How does a small protein grip a surface where greasy side chains lie among charged ones, and where much of the chain runs in loops? Such a site offers nonpolar groups to cover, charges to pair and backbone to hydrogen bond, but every polar group a binder buries must first give up its water. This is the problem posed by UPF0434 protein P24_03271 from Rhodospirillales.

The target sequence used here is: MQVTEQEAGQGKATGRDGATGSVDPKLLEILVCPLTKGPLRYDAERQELISDQARLAYPIRDGIPIMLVDEARQLDDSELKRR

The starting design, a minibinder of 94 residues, is: SLRRALELMEKLRKKGYPLAIGMAFPPGSIEEAIEEFEKLDKKTAIELLRMIIRREKLYLEKYRKEGKISEEDARILKEIIELFEEQKRELENQ

The predicted pose of the binder on its target:
């Protein structure tokens, strides 16, 4: 069960690997939301780190998480559910 | 290098500069942050430092432009950036 895990279950957003401008997966394990100190989800398609608790998506530019609240996008209601 | 940078970051955080400076590592003591950093492989550690450096430079630029950081504190933040750059260079030379 490896790269073929593009299960129909749901597009498999574990696509933390291989994305353009990718963030080292190890970084994702240690980074926390600067506002809530809570966990972040990596959205490879949008190149964002998402804080569900803060309802913010922090941009990733050139593989660098820009973890500043003033630069973050606010999540829509449809995005607050699972991805 | 890394320890000094983290100590200075904590100093600024206690003065009320919380969201842009504070959190590249899980919460805890500076000693714990160093231990976690030392467990990282070299590639990951360099990437983490690059991220921190870039973010702190953006924070410095933004807060100076908005008049939200004193000249003294801006100098401290510049020193933090330089310390992280030195740490990154040291790893790159290993």
């Amino acid at each position: 069960m490896q790269v073929t895990e593009q299960e129909a279950g749901q597009g498999k957003a574990t696509g933390r690997d291989g994305a353009t401008g990718s963030v080292d997966p190890k970084l994702l394990e240690i980074l926390v939301c600067p506002l809530t100190k809570g966990p972040l989800r990596y959205d490879a398609e949008r190149q964002e780190l998402i804080s569900d608790q803060a309802r913010l998506a922090y941009p990733i530019r050139d593989g660098i998480p820009i973890m500043l609240v003033d630069e973050a996008r606010q999540l829509d209601d449809s995005e607050l559910k699972r991805r | 290098s890394l320890r000094r940078a983290l100590e200075l970051m904590e100093k600024l955080r206690k003065k009320g500069y919380p969201l842009a400076i504070g959190m590249a590592f899980p919460p805890g003591s500076i000693e714990e942050a160093i231990e976690e950093f030392e467990k990282l492989d070299k590639k990951t550690a360099i990437e983490l430092l690059r991220m921190i450096i870039r973010r702190e430079k953006l924070y410095l630029e933004k807060y100076r432009k908005e008049g939200k950081i004193s000249e003294e504190d801006a100098r401290i933040l510049k020193e933090i950036i330089e310390l992280f750059e030195e740490q990154k260079r040291e790893l790159e030379n290993q």

All structures and effects on binding here are computed, not measured, and reflect how a structure prediction model judges the interface. Each variant is made from the best design so far, called the parent, and compared with it.

What happens when A20E puts a negative charge in a binder loop? The mutation is predicted to improve binding. Alanine only grazes target L68, whereas glutamate forms a salt bridge with target K37. The binder also shifts, and its helix 3 gains contacts: M51 with target M67, R54 with target I66, and a hydrogen bond from R55 to the M67 backbone. The charge pair may help to position the whole binder. This variant becomes the parent.

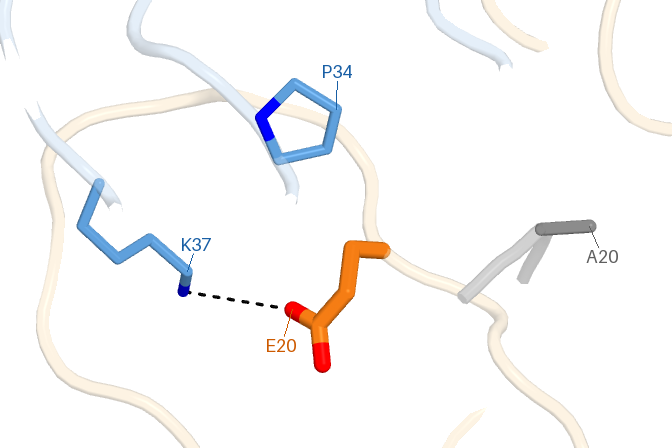
A20E near target P34 and K37, with the old binder laid onto the new pose, the old side chain gray, the new one orange and target residues blue. Dashes in these pictures mark polar contacts in a single prediction; a bond that most other predictions lack is treated as absent in the text.

How does the binder fare with P27E in a loop and R54W in helix 3? The pair is computed to be unfavorable. Position 27 has no lasting contact with the target either way, and tryptophan rests on target I64 and I66 just as arginine does. Elsewhere, binder T44 loses its hydrogen bond to target D24, and binder M51 and R55 let go of target M67. Neither mutation can be blamed alone.

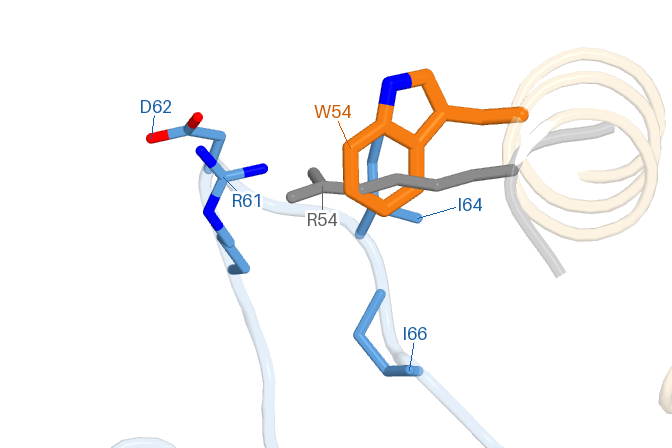
R54W with target R61, D62, I64 and I66.

What about a longer loop side chain, with A24M? This is predicted to impair binding. The backbone of binder A24 hydrogen bonds to that of target I30, while methionine merely brushes target I30 and V32. The binder moves, losing its E20 salt bridge, its T44 hydrogen bond and a backbone hydrogen bond from its G22 to target V32. The loop probably lies too close to the target to accommodate the extra bulk.

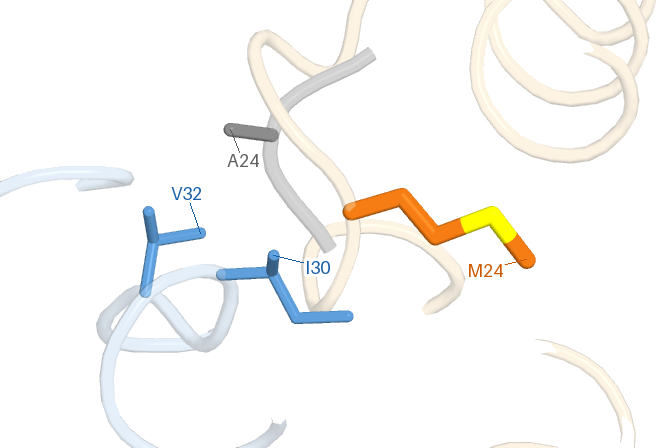
A24M beside target I30 and V32.

Does the methyl group added by G22A matter? It does, and the computed effect is unfavorable. Glycine pairs its backbone with that of target V32, but alanine keeps no stable contact. The salt bridge from binder D41 to target K26 also goes, along with the binder's R55 hydrogen bond. Glycine can adopt backbone angles that other residues find costly, and this loop may need that freedom.

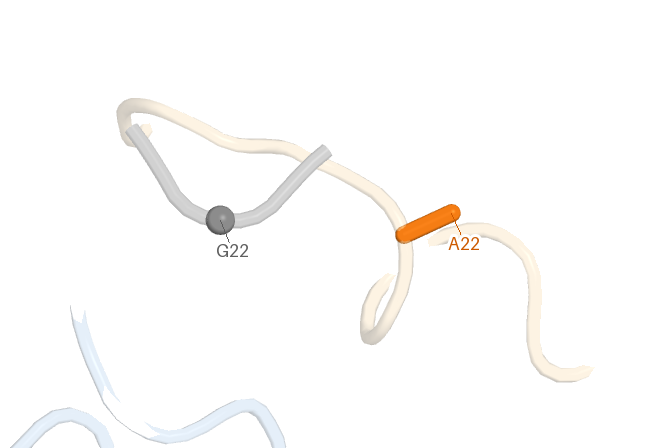
G22A, with the old binder laid onto the new pose and no target residue near enough to draw.

What follows when L40V trades one branched side chain for another? Binding is predicted to be impaired. From its binder loop, leucine reaches target I30, while valine, a carbon shorter, has no consistent contact. Binder L48 picks up contact with I30, apparently without making up the difference. Reach seems to matter here as well as greasiness.

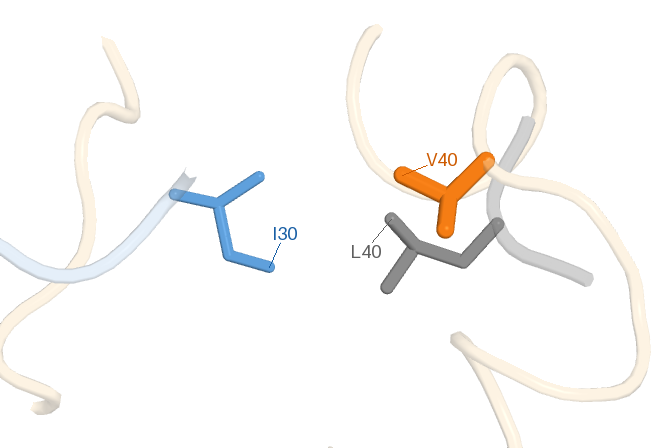
L40V next to target I30.

And R89T, in binder helix 4? Predicted binding is about unchanged, so the parent stays. Neither residue has a persistent contact with the target. The binder's T44 and R55 hydrogen bonds disappear, as does the contact of its R54 with target I66, a useful warning that contacts can drop out of a model without an evident cost.

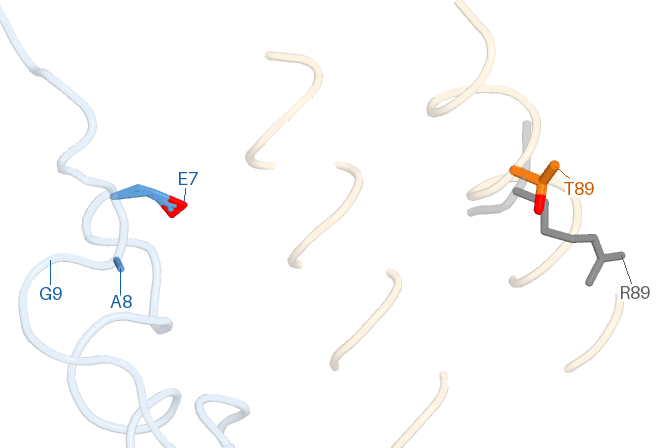
R89T with target E7, A8 and G9.

What does R55N do in helix 3? It is predicted to improve binding greatly. Arginine hydrogen bonds to the backbone of target M67 and leans on target L68. Asparagine bonds to the backbone of both P65 and M67 on the target and sits against I66 between them. Its short amide carries a donor and an acceptor, which plausibly suits this exposed stretch of backbone, and it has less flexibility to lose than arginine. The gain comes even though binder R54 leaves target I66 and binder E66 approaches the like charge of target D70. The new parent carries A20E and R55N.

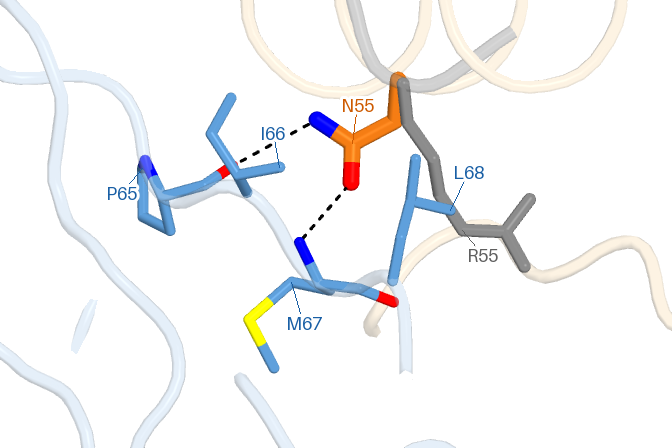
R55N alongside target P65, I66, M67 and L68.

Suppose L40K and N55L are made together: what then? The result is computed to be strongly unfavorable. Lysine still lies against target I30. Leucine at binder position 55 touches target I66 and M67, but its side chain cannot hydrogen bond to their backbone. Binder T44 also loses contact with target K26, and binder M51 with target M67. Losing the amide is a likely cause, though the lysine may contribute.

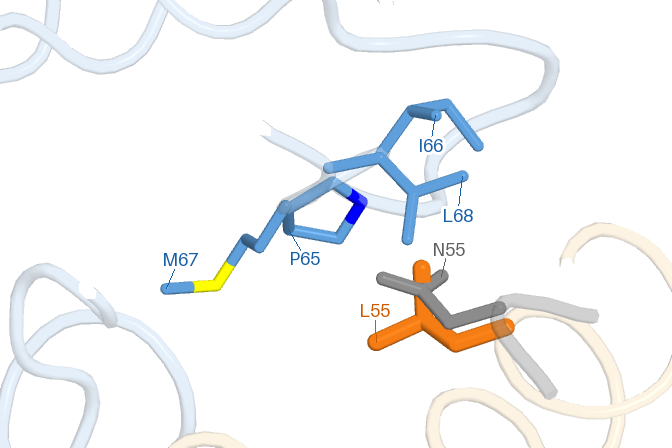
N55L with target P65, I66, M67 and L68.

How do E47A and Y59L, both in helix 3, play out? Together they are computed to be favorable. Glutamate only skims target D24 and L27, whereas alanine settles against D24. Leucine makes less contact with target L68 than tyrosine does, and binder E66 is no longer close to target D70. Relief of repulsion between acidic groups is a reasonable reading, but the credit cannot be divided. Both mutations join the parent.

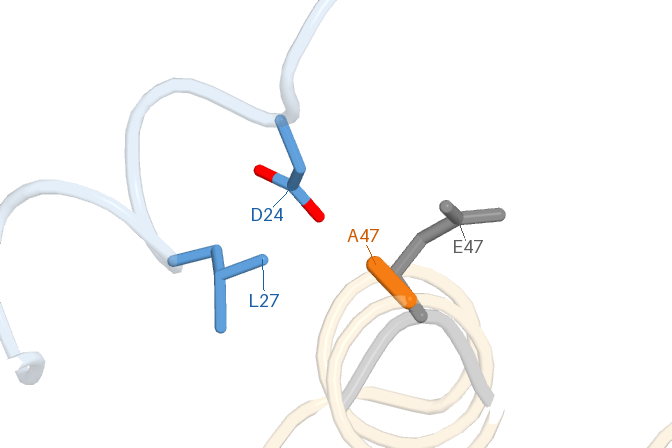
E47A near target D24 and L27.

Would L59F, which puts a ring back at that position, make a difference? The prediction is essentially neutral, and leucine stays. Both side chains only graze target L68, suggesting that the position lies at the rim of the interface. Binder M23 loses its contact with target I30 at no apparent cost.

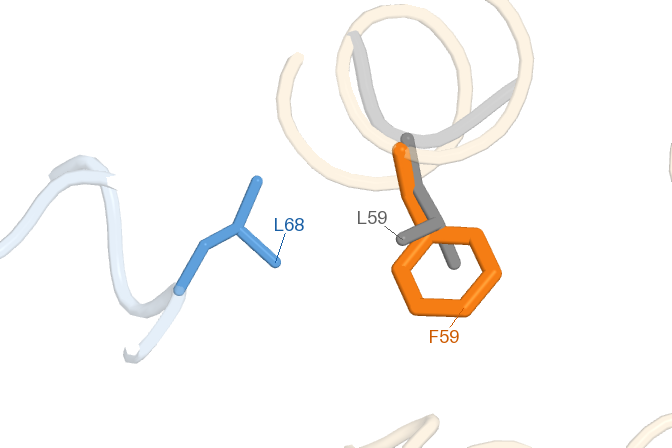
L59F beside target L68.

What comes of combining L48P with N55H? This variant is predicted to impair binding severely. Proline keeps leucine's contact with target L27 and adds target I30, but it lacks a backbone NH and may distort helix 3. Histidine lies on target I66 and L68 without asparagine's hydrogen bonds. Binder A24, D41 and M51 lose their respective contacts with target V32, K26 and M67. Either mutation, or both, could be responsible.

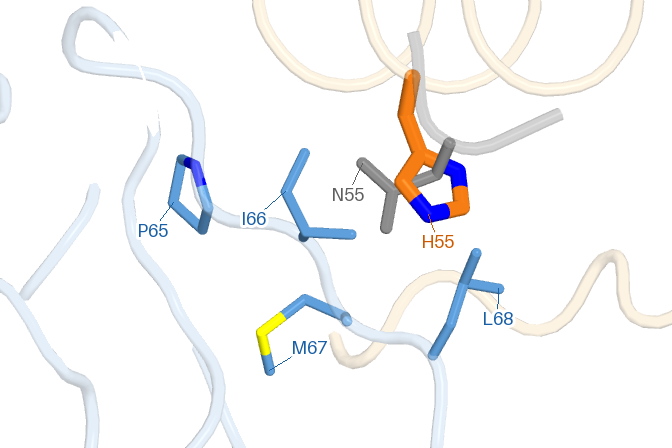
N55H with target P65, I66, M67 and L68.

What about N55F on its own? It is computed to be unfavorable. The ring rests on target L68, giving up the contact with target I66 and the hydrogen bonds to the P65 and M67 backbone. The binder shifts: its A24 trades contact with target V32 for a backbone bond to target I30, its R54 regains target I66, and its K62 loses a salt bridge to target E71. Because this mutation is made alone, it supports the inference that nonpolar bulk is a poor substitute for the amide.

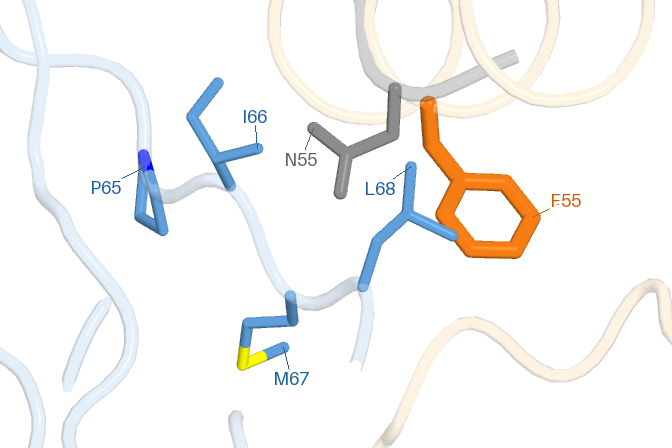
N55F alongside target P65, I66, M67 and L68.

Where does the pairing of M51L and N55A lead? It is predicted to impair binding. Methionine spans target L31, I64, P65 and M67, and leucine keeps all but I64. Alanine touches target L68 and has no side-chain group for hydrogen bonding. Binder A24 moves from target V32 to I30, while binder M23 and A47 lose target I30 and D24. Both mutated positions give something up, so the cause remains unassigned.

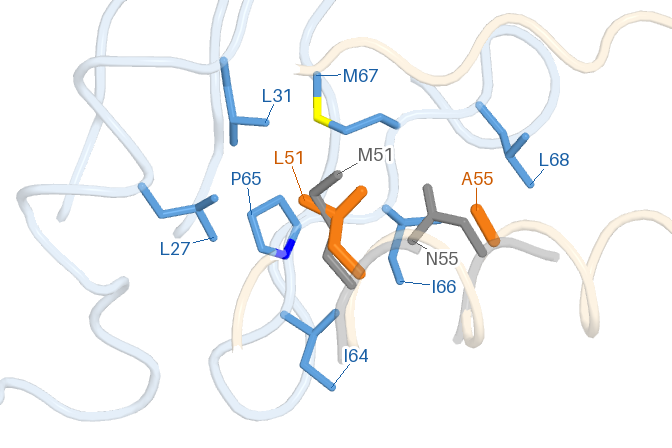
M51L and N55A among target L27, L31, I64, P65, I66, M67 and L68.

How does the binder respond to D41P in a loop? Computed binding stays about the same, and the parent is kept. Aspartate forms a salt bridge with target K26, which proline hardly reaches. Binder T44 gains contact with target L27 as binder A47 leaves target D24. This salt bridge appears dispensable, perhaps because water satisfies the charges nearly as well.

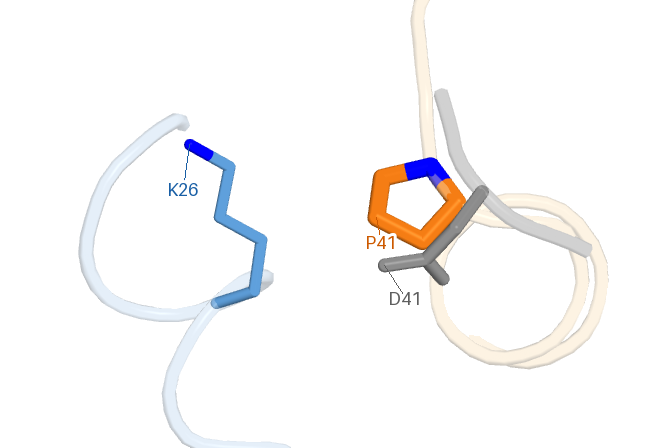
D41P near target K26, with the old binder laid onto the new pose.

Does R50H in helix 3 change the picture? It has little predicted effect and is not carried forward. Arginine and histidine both rest against target I64, and the other contacts hold. The position seems to supply a surface for the isoleucine without needing arginine's full charge or length.

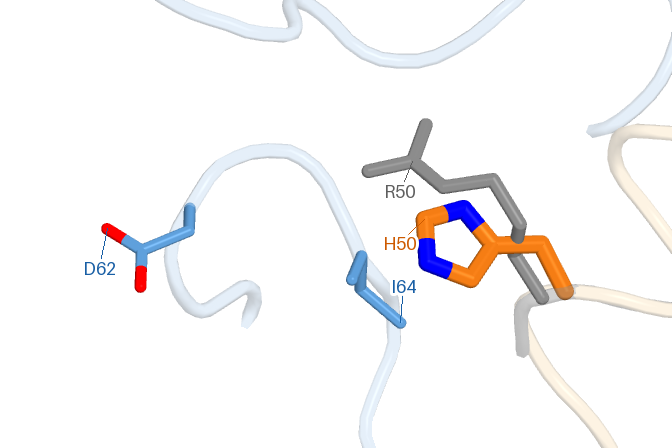
R50H beside target D62 and I64.

What should we expect from Y17N, in a binder loop? The computed effect is unfavorable. Neither residue holds a contact with the target, yet the stretch that follows loses its grip: binder E20 on target K37, G22 on the target V32 backbone, and M23 on target I30. Tyrosine may support the loop's shape from within the binder, although the interface contacts cannot establish that.

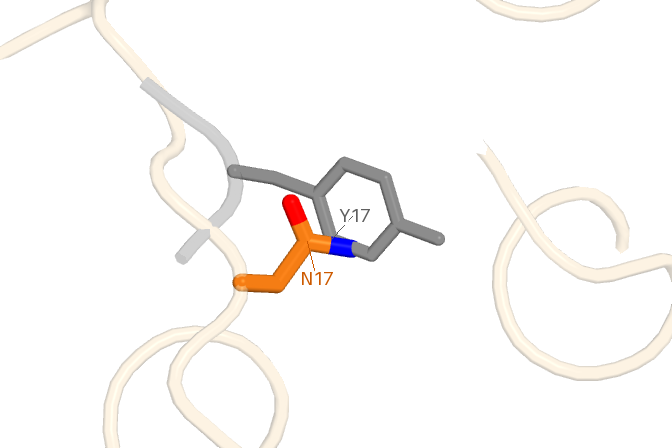
Y17N, with no target residue close enough to be drawn.

How do A24Q and T44Y fare together? They are predicted to impair binding. Glutamine keeps alanine's contact with target V32, and tyrosine keeps threonine's with target K26 while adding target D24. The binder's D41 salt bridge disappears, but D41P removes that without a clear penalty, so the contacts do not readily explain this outcome.

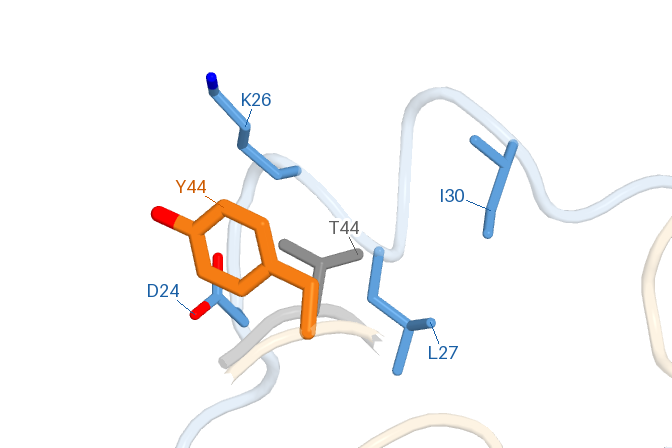
T44Y with target D24, K26, L27 and I30.

The best design overall carries A20E, E47A, R55N and Y59L. It is predicted to bind far better than the starting design, and its interface is modelled with confidence.

Its sequence is: SLRRALELMEKLRKKGYPLEIGMAFPPGSIEEAIEEFEKLDKKTAIALLRMIIRNEKLLLEKYRKEGKISEEDARILKEIIELFEEQKRELENQ

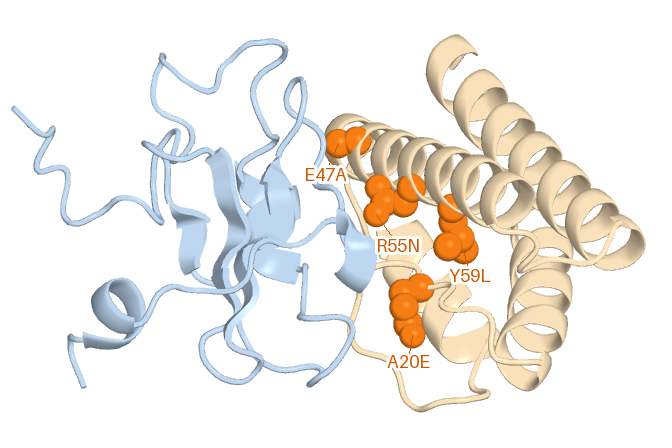
The whole final complex, with the target pale blue, the binder pale orange and the side chains that differ from the start as orange spheres.

What, then, does this target want? The predictions favor a binder helix that meets the target loop from I64 to L68 with both hydrogen bonds and nonpolar surface. The clearest preference is for asparagine at binder position 55, whose amide engages the backbone of target P65 and M67. Around it, binder M51 spans target L31, I64, P65 and M67, and binder L48 covers target L27, though neither is mutated alone. Binder R50 and R54 lie against target I64, L58 against target L68 and E71, and K62 pairs with that same glutamate. Alanine at binder position 47 and leucine at 59 are favored as a pair, possibly because they keep acidic groups apart.

In the binder's loops, the predictions favor glutamate at 20 to pair with target K37, glycine at 22 to meet the backbone of target V32, a small residue at 24, and leucine at 40 to reach target I30. Binder Y17 is worth keeping despite its lack of direct contact, while positions 41, 50, 59 and 89 tolerate the single substitutions tried. The predictions argue against replacing the amide at 55, adding bulk at 22 or 24 and shortening the side chain at 40, and they give reason for caution about proline within helix 3.